Target, a glutaredoxin from Spirochaetota: MNFADLPFERKIGQKSDRNIVVYALSTCGFCKKAMSFLDEEGFSYSYIHVDKIPLETKNELKKELKEKFNENVAFPFAIFDDQEHLVGFIRPDWERTLGLEKR

Starting design, a 91-residue minibinder: QSLEEVLRELGLDEKFERIVERNEGDPRRLAREFMRLVDRDIGREFRELARAAREYLEFFEGQFEDFNEEAQENFMNFIYSLRERVRRLRQ

Computed backbone of the complex, before any changes:
Amino acid sequence: MNFADLPFERKIGQKSDRNIVVYALSTCGFCKKAMSFLDEEGFSYSYIHVDKIPLETKNELKKELKEKFNENVAFPFAIFDDQEHLVGFIRPDWERTLGLEKR
Amino acid sequence: QSLEEVLRELGLDEKFERIVERNEGDPRRLAREFMRLVDRDIGREFRELARAAREYLEFFEGQFEDFNEEAQENFMNFIYSLRERVRRLRQ
């Protein structure tokens, strides 16, 4: 599947040095918390609400994400610099991945 | 340390898998049992991680009251993702 044709939306922040992509459900509070976290920390990112695209496309997307990252797909599903991924929103994991650790 | 690394480090990986196995048909009960494990066993040494994990699990449990199949599926996929990540660390 060509991911470039999907209806991603862009959120612009002060920090644009990372390529952050968030796959989300529009009705999912965890997805909102993850994106609010990115907003609060000032990161630019792209996101897509996979519940608003055709079901066949959603299923194909999940299959490709599962194959590419060897991971069961749950939302939010986030990709960092086309290499790292996180499943769900557990704030310390996101902070570590984004270089924001205070410990 | 990630949640799967902490589960492995504390020797809680088998207990976590047992919780999943016993509660596979009842996502609400699974979330409650896993929260108990997080609070009692992870919270002593990894307080910030335990707090974050508990918040995530509590939020899932709250969604089950307004429940649809998509929310249940998403929660179970997260649990299965975590189980597979724990299993991979055993190698």
């Amino acid at each position: 599947m060509n991911f470039a044709d999907l209806p991603f939306e862009r959120k612009i922040g002060q920090k644009s040095d990372r390529n952050i992509v968030v796959y989300a459900l529009s009705t999912c509070g965890f997805c909102k918390k993850a994106m609010s976290f990115l907003d609060e920390e000032g990161f630019s990112y792209s996101y897509i609400h996979v519940d608003k695209i055709p079901l066949e496309t959603k299923n194909e997307l999940k299959k490709e994400l599962k194959e590419k990252f060897n991971e069961n797909v749950a939302f939010p599903f986030a990709i960092f610099d086309d290499q790292e991924h996180l499943v769900g929103f557990i704030r310390p994991d996101w902070e570590r991945t984004l270089g924001l650790e205070k410990r | 340390q990630s949640l799967e690394e902490v589960l492995r480090e504390l020797g809680l990986d088998e207990k976590f898998e047992r919780i999943v196995e016993r509660n596979e048909g009842d996502p609400r009960r699974l979330a409650r049992e896993f929260m108990r494990l997080v609070d009692r066993d992870i919270g002593r040494e990894f307080r910030e991680l335990a707090r974050a994990a508990r918040e995530y699990l509590e939020f899932f449990e709250g969604q089950f009251e307004d429940f649809n199949e998509e929310a249940q599926e998403n929660f179970m996929n997260f649990i299965y993702s975590l189980r597979e990540r724990v299993r991979r660390l055993r190698q």

The site combines nonpolar target residues (L25, F30, V87, I90, P92), exposed backbone at V73 and F75, and charged groups including K58, E71 and D93. The binder engages it mainly through helices 4 and 5. All structures and binding outcomes here are predicted, not measured.

Each mutant is built on and compared with the reference, the best design so far. Below, residues belong to the binder unless marked as the target's.

## Mutant 1

A52I, F59L and S81T replace residues touching target P92, G29/F30 and E71/N72, respectively. The predicted binding outlook is strongly negative. No reliable complex emerges, so the cause stays unresolved.

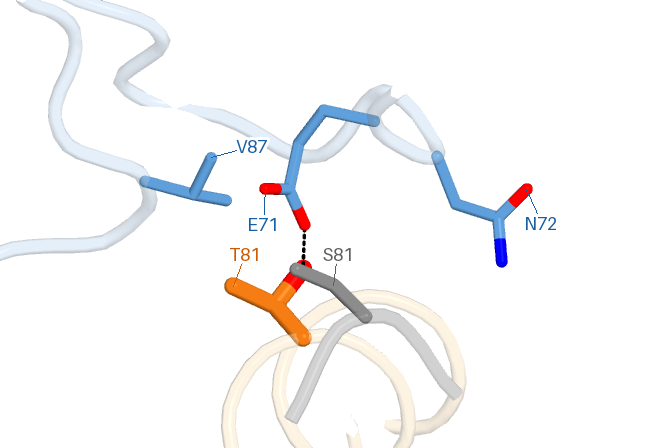
S81T beside target E71, N72 and V87, with the old side chain gray, the new one orange and target residues blue. These views use one predicted model apiece and draw its polar contacts as dashes; the text counts only contacts that most of the models share.

## Mutant 2

F78K and S81K alter helix 5, where F78 covers target V87, G88 and I90 and S81 hydrogen-bonds to target E71. The pair is predicted to make a far poorer binder. No dependable binding mode remains, perhaps because K78 brings charge onto a nonpolar patch.

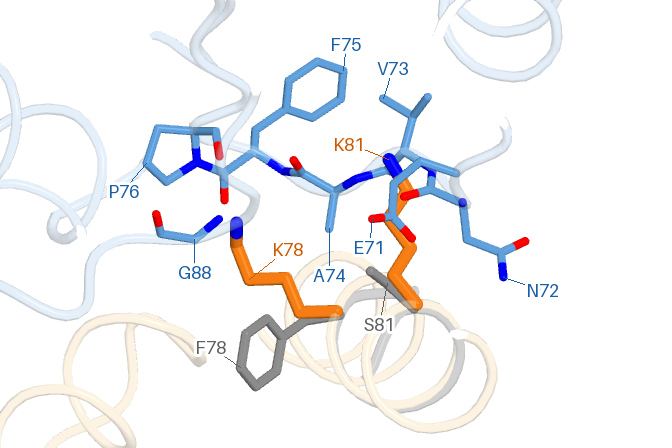
F78K and S81K, overlaid on the earlier pose, near target E71, N72 and G88.

## Mutant 3

E55Q and N74E change a residue grazing target F30 and one hydrogen-bonded to the target F75 backbone. With both, the complex is expected to be much less stable. It cannot be placed reliably, possibly because glutamate lacks asparagine's hydrogen-bond donor.

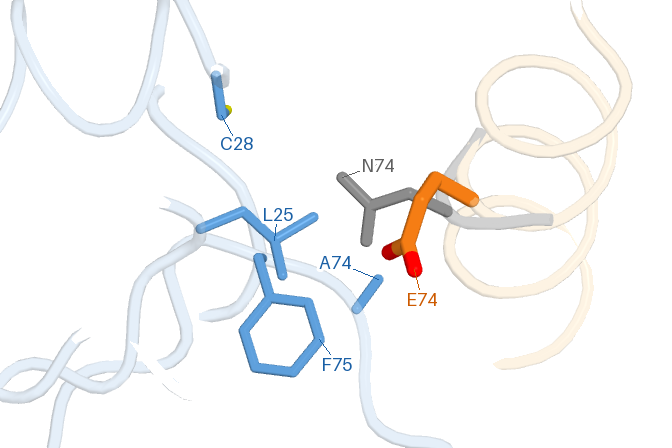
N74E near target L25, A74 and F75.

## Mutant 4

L49Y replaces a helix 4 leucine that only brushes target I90, P92 and D93; F67G changes a loop residue without steady contact. As modeled, they appear to enhance binding. Y49 rests against all three and hydrogen-bonds to target D93, while Y56 reaches target I90. Tyrosine's reach probably helps, although F67G may contribute. This mutant becomes the reference.

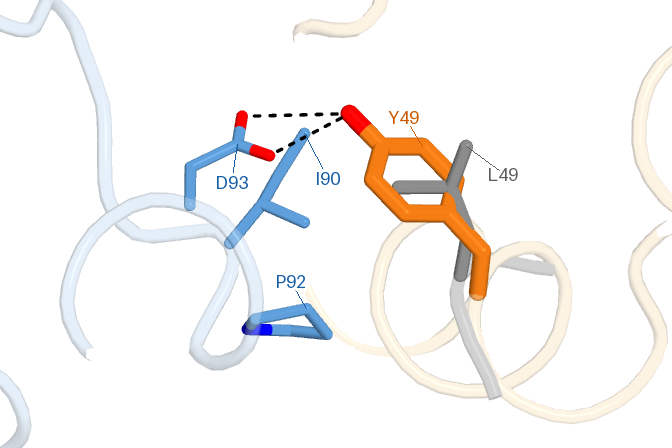
L49Y near target I90, P92 and D93.

## Mutant 5

E70F replaces a helix 5 glutamate lying against target L25 and paired with target K58; F78H changes the ring on target V87. Given both, the design is predicted to bind far worse. H78 hydrogen-bonds to the target F75 backbone, but F70 holds no contact, suggesting the lost salt bridge matters.

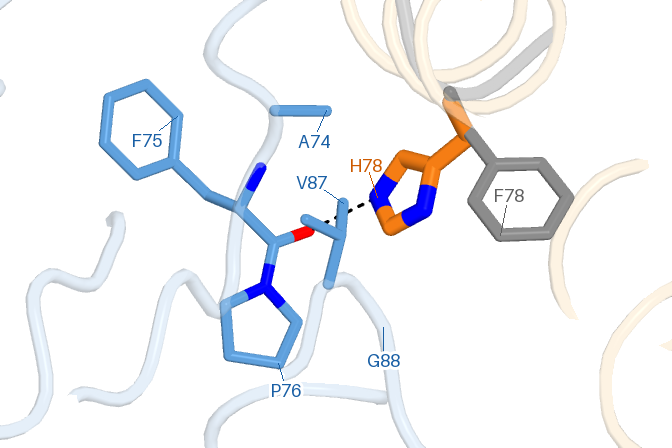
F78H near target A74, F75 and V87.

## Mutant 6

Y49R removes the ring on target I90, P92 and D93, and Y80S removes one skimming target N72. Together they are a large predicted loss. S80 contacts target N72, and R49 pairs with target D93 but approaches target R96. Lost packing and repulsion may outweigh the new salt bridge.

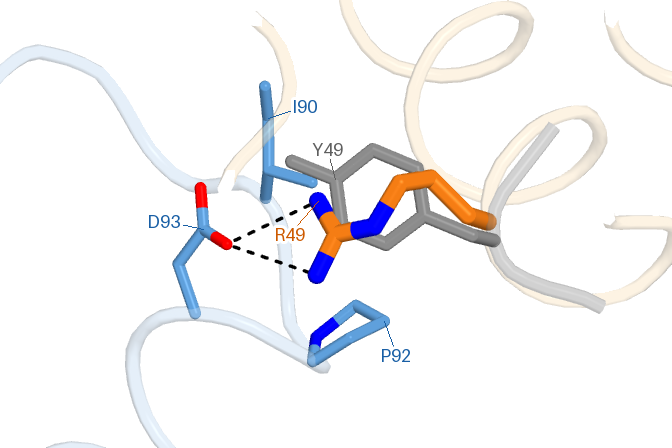
Y49R near target I90, P92 and D93.

## Mutant 7

Q1P, A53I and Y56E come together. The Q1 backbone bonds to target R96, A53 grazes target I90, and Y56 spans target F30 and G88–I90. The computed outlook is roughly neutral, and the reference stands. E56 forms salt bridges with target K33 and R91, perhaps offsetting lost packing on target I90.

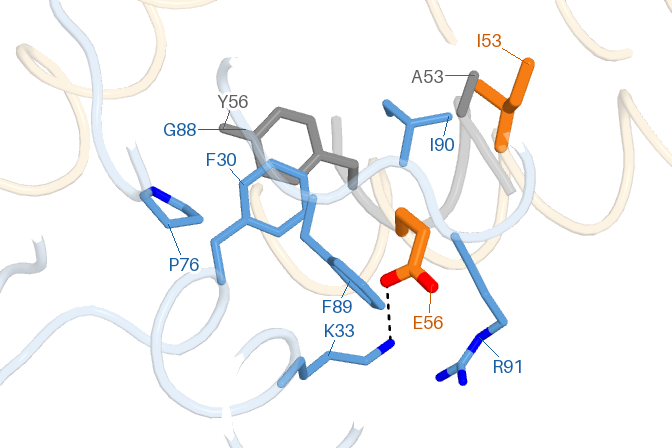
Y56E and A53I near target F30, K33, I90 and R91.

## Mutant 8

E55D and E84Q alter residues in marginal contact with target F30 and N72, respectively. They are predicted to leave binding about unchanged and are not kept. Q84 gains hydrogen bonds to target N70, which may merely replace bonds to water.

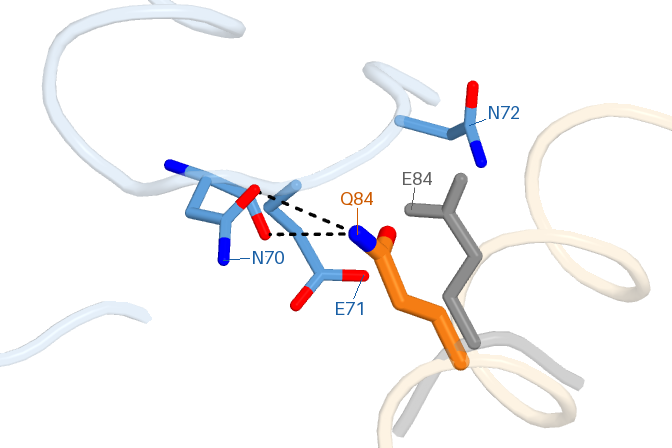
E84Q near target N70, E71 and N72.

## Mutant 9

A53Y and N74Y enlarge a residue brushing target I90 and the asparagine seated on target A74 and F75. The complex is expected to be far less stable. No convincing arrangement is found; the rings may be too bulky.

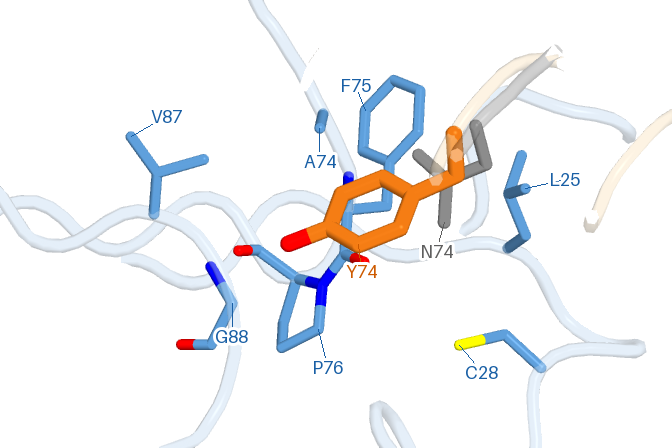
N74Y, overlaid on the earlier pose, near target L25, A74 and F75.

## Mutant 10

Q1P changes the residue whose backbone bonds to target R96; G25R changes a noncontacting loop residue. Modeled binding appears essentially unaffected, and neither is retained. R25 stays disengaged and P1 loses the bond, suggesting it contributes little.

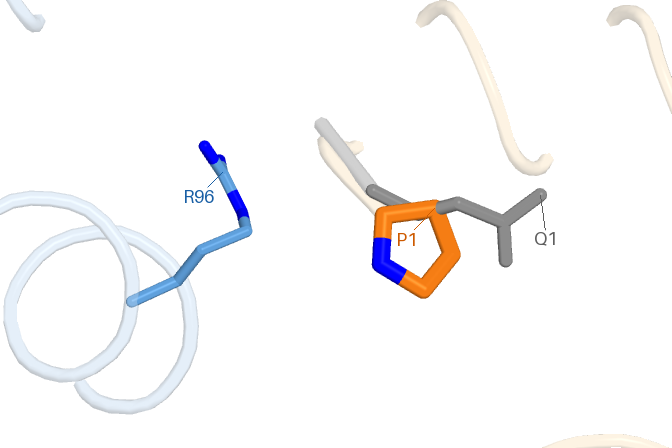
Q1P near target R96.

## Mutant 11

E48D, N74I and Y80R replace, respectively, a noncontacting residue, the partner of the target F75 backbone, and a ring grazing target N72. The design is predicted to bind worse. I74 touches target L25 and A74, and R80 meets target N72, but the backbone hydrogen bond disappears, a plausible cause.

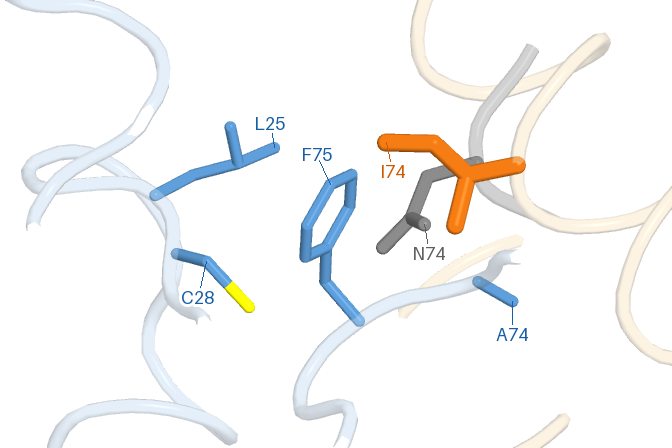
N74I near target L25, A74 and F75.

## Mutant 12

E70N and R85N neutralize the partners of target K58 and E71. The pair is a predicted loss for binding. N70 disengages and N85 only hydrogen-bonds to target E71, apparently a poor substitute for charge pairing.

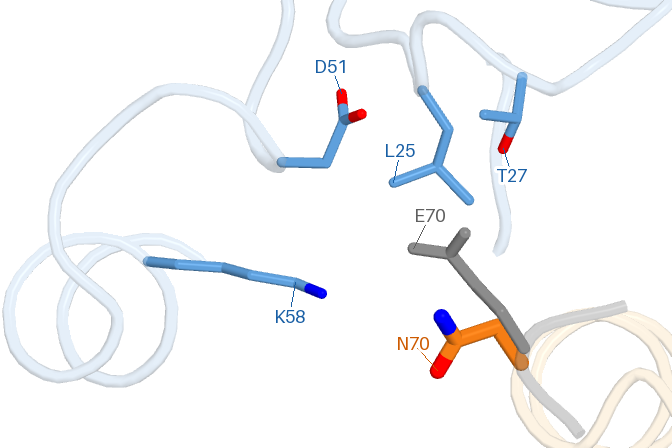
E70N near target L25 and K58.

## Mutant 13

Y49L reverts the tyrosine on target I90, P92 and D93, while R85K shortens a partner of target E71. The modeled outlook is negative. Both new side chains make only glancing contact, suggesting that reach matters even when charge is conserved.

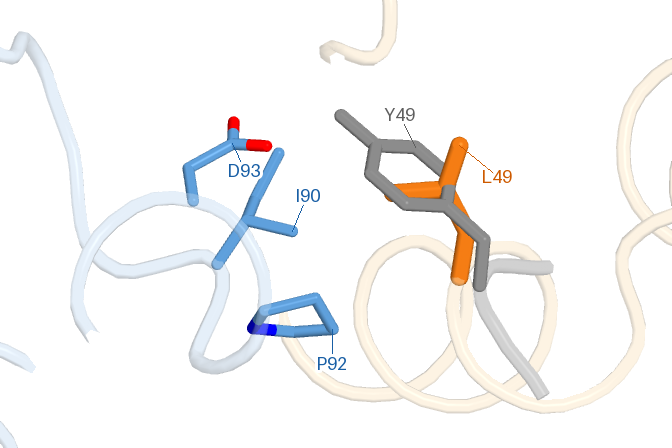
Y49L near target I90, P92 and D93.

## Mutant 14

F59Y modifies the ring on target G29 and F30; S81D replaces the serine bonded to target E71. They are predicted to give a poorer binder. Y59 adds a hydrogen bond to the target G29 backbone, but repulsion between D81 and target E71 probably outweighs it.

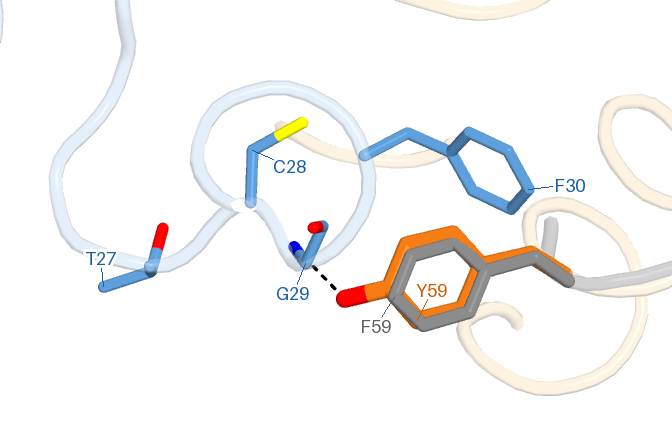
F59Y near target C28, G29 and F30.

## Mutant 15

A52G, E70S and R88K shorten residues touching target P92, L25/K58 and N70/E71, respectively. The complex is expected to be less stable. K88 preserves arginine's interactions, so the lost salt bridge at 70 and looser packing at 52 are likelier causes.

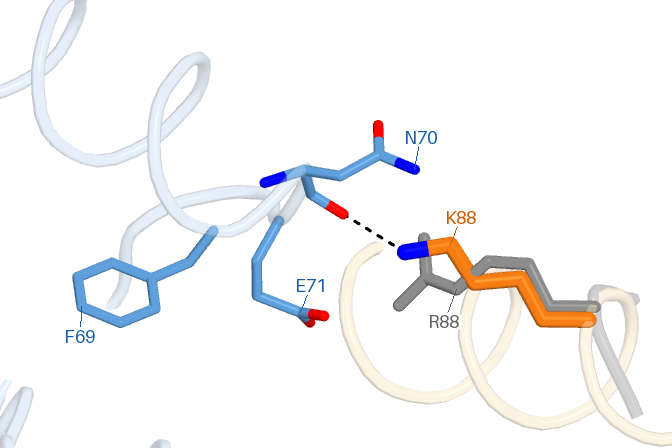
R88K near target N70 and E71.

## Mutant 16

A53I, F59D and E84D come together. A53 and E84 lightly touch target I90 and N72, respectively, while F59 lies on target G29 and F30. As modeled, binding appears greatly enhanced. D59 hydrogen-bonds to the target G29 backbone and D84 to target N72, while I53 remains peripheral. Elsewhere, E48 meets target P92 and the L3 backbone bonds to target D93. Short carboxylates may suit these polar groups, though no mutation is isolated. This mutant becomes the reference.

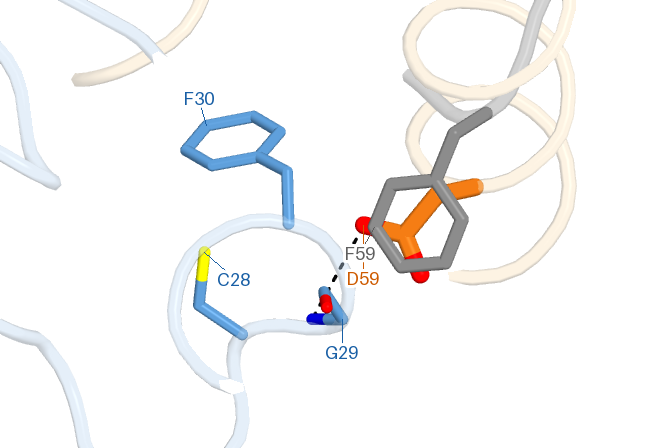
F59D near target C28, G29 and F30.

## Mutant 17

E48D shortens the residue now on target P92; N68D changes a loop residue skimming target T27. The design is expected to bind much worse. Neither aspartate holds contact, and L3 loses its hold on target I90 and D93, suggesting that this edge loosens.

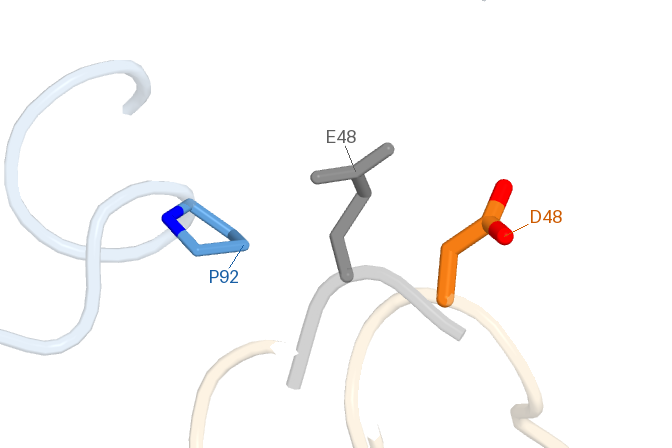
E48D near target P92.

## Mutant 18

Q1M, F46Y and E70H alter the residue bonded to target R96, a noncontacting loop residue and the partner of target K58. They amount to a predicted loss. M1 keeps its backbone bond, but the salt bridge and Q63's bond to the target T27 backbone vanish, plausibly explaining the decline.

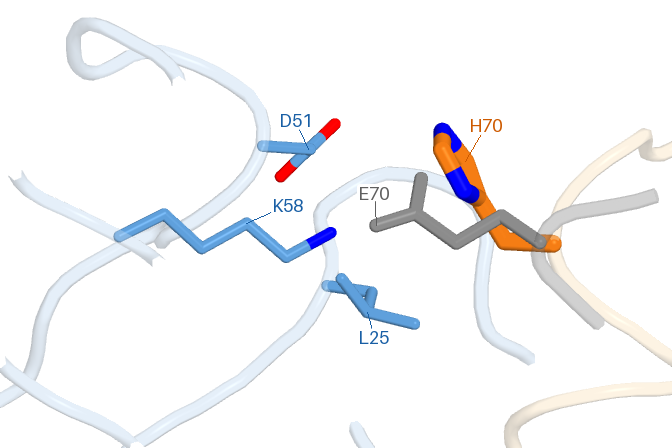
E70H near target L25, D51 and K58.

## Mutant 19

E55R, E70F and R85K replace the salt-bridge partners of target K33, K58 and E71. The predicted outlook is strongly negative. Each bridge gives way to faint contact, and their combined loss is the probable cause.

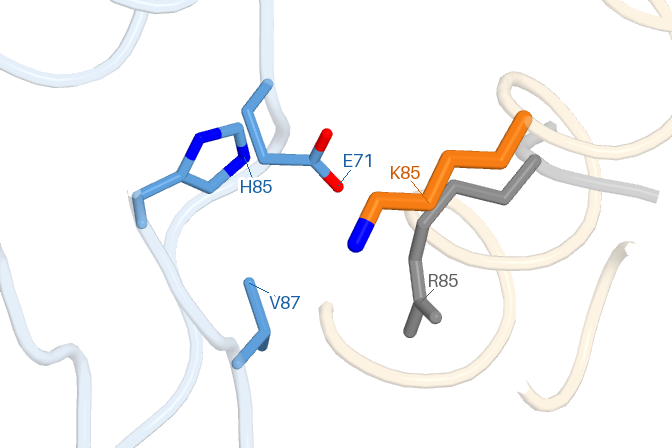
R85K near target E71, H85 and V87.

## Final design and target preferences

The best design is mutant 16, carrying L49Y, A53I, F59D, F67G and E84D: QSLEEVLRELGLDEKFERIVERNEGDPRRLAREFMRLVDRDIGREFREYARAIREYLEDFEGQFEDGNEEAQENFMNFIYSLRDRVRRLRQ

Its interface is confidently modeled, and it is predicted to bind far better than the starting design.

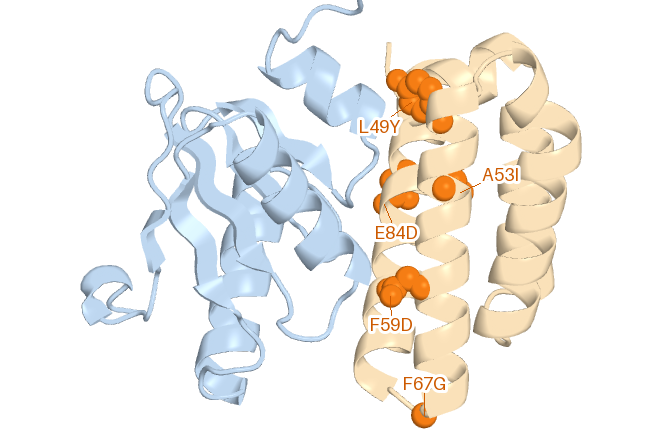
The final complex, with the target pale blue, the binder pale orange and side chains differing from the start as orange spheres.

Because the mutations come in groups, preferences at single positions are inferences. On helix 4, the predictions favor tyrosine at 49, covering target I90 and P92 while bonding to target D93, and aspartate at 59 against the target G29 backbone. Glutamates at 48 and 55 reach target P92 and K33. Y56 covers target F30, though glutamate appears tolerable there.

On helix 5, they favor glutamate at 70 for target K58, asparagines at 74 and 77 for the exposed target backbone, and phenylalanine at 78 over target V87. Target E71 suits a small hydrogen-bond donor at 81, arginine at 85 and a positive residue at 88, while aspartate at 84 engages target N72.

The predictions disfavor removing the charge at 70, replacing N74 with acidic, nonpolar or bulky residues, making 78 polar, shortening E48 or R85, and placing like charges beside target E71 or R96.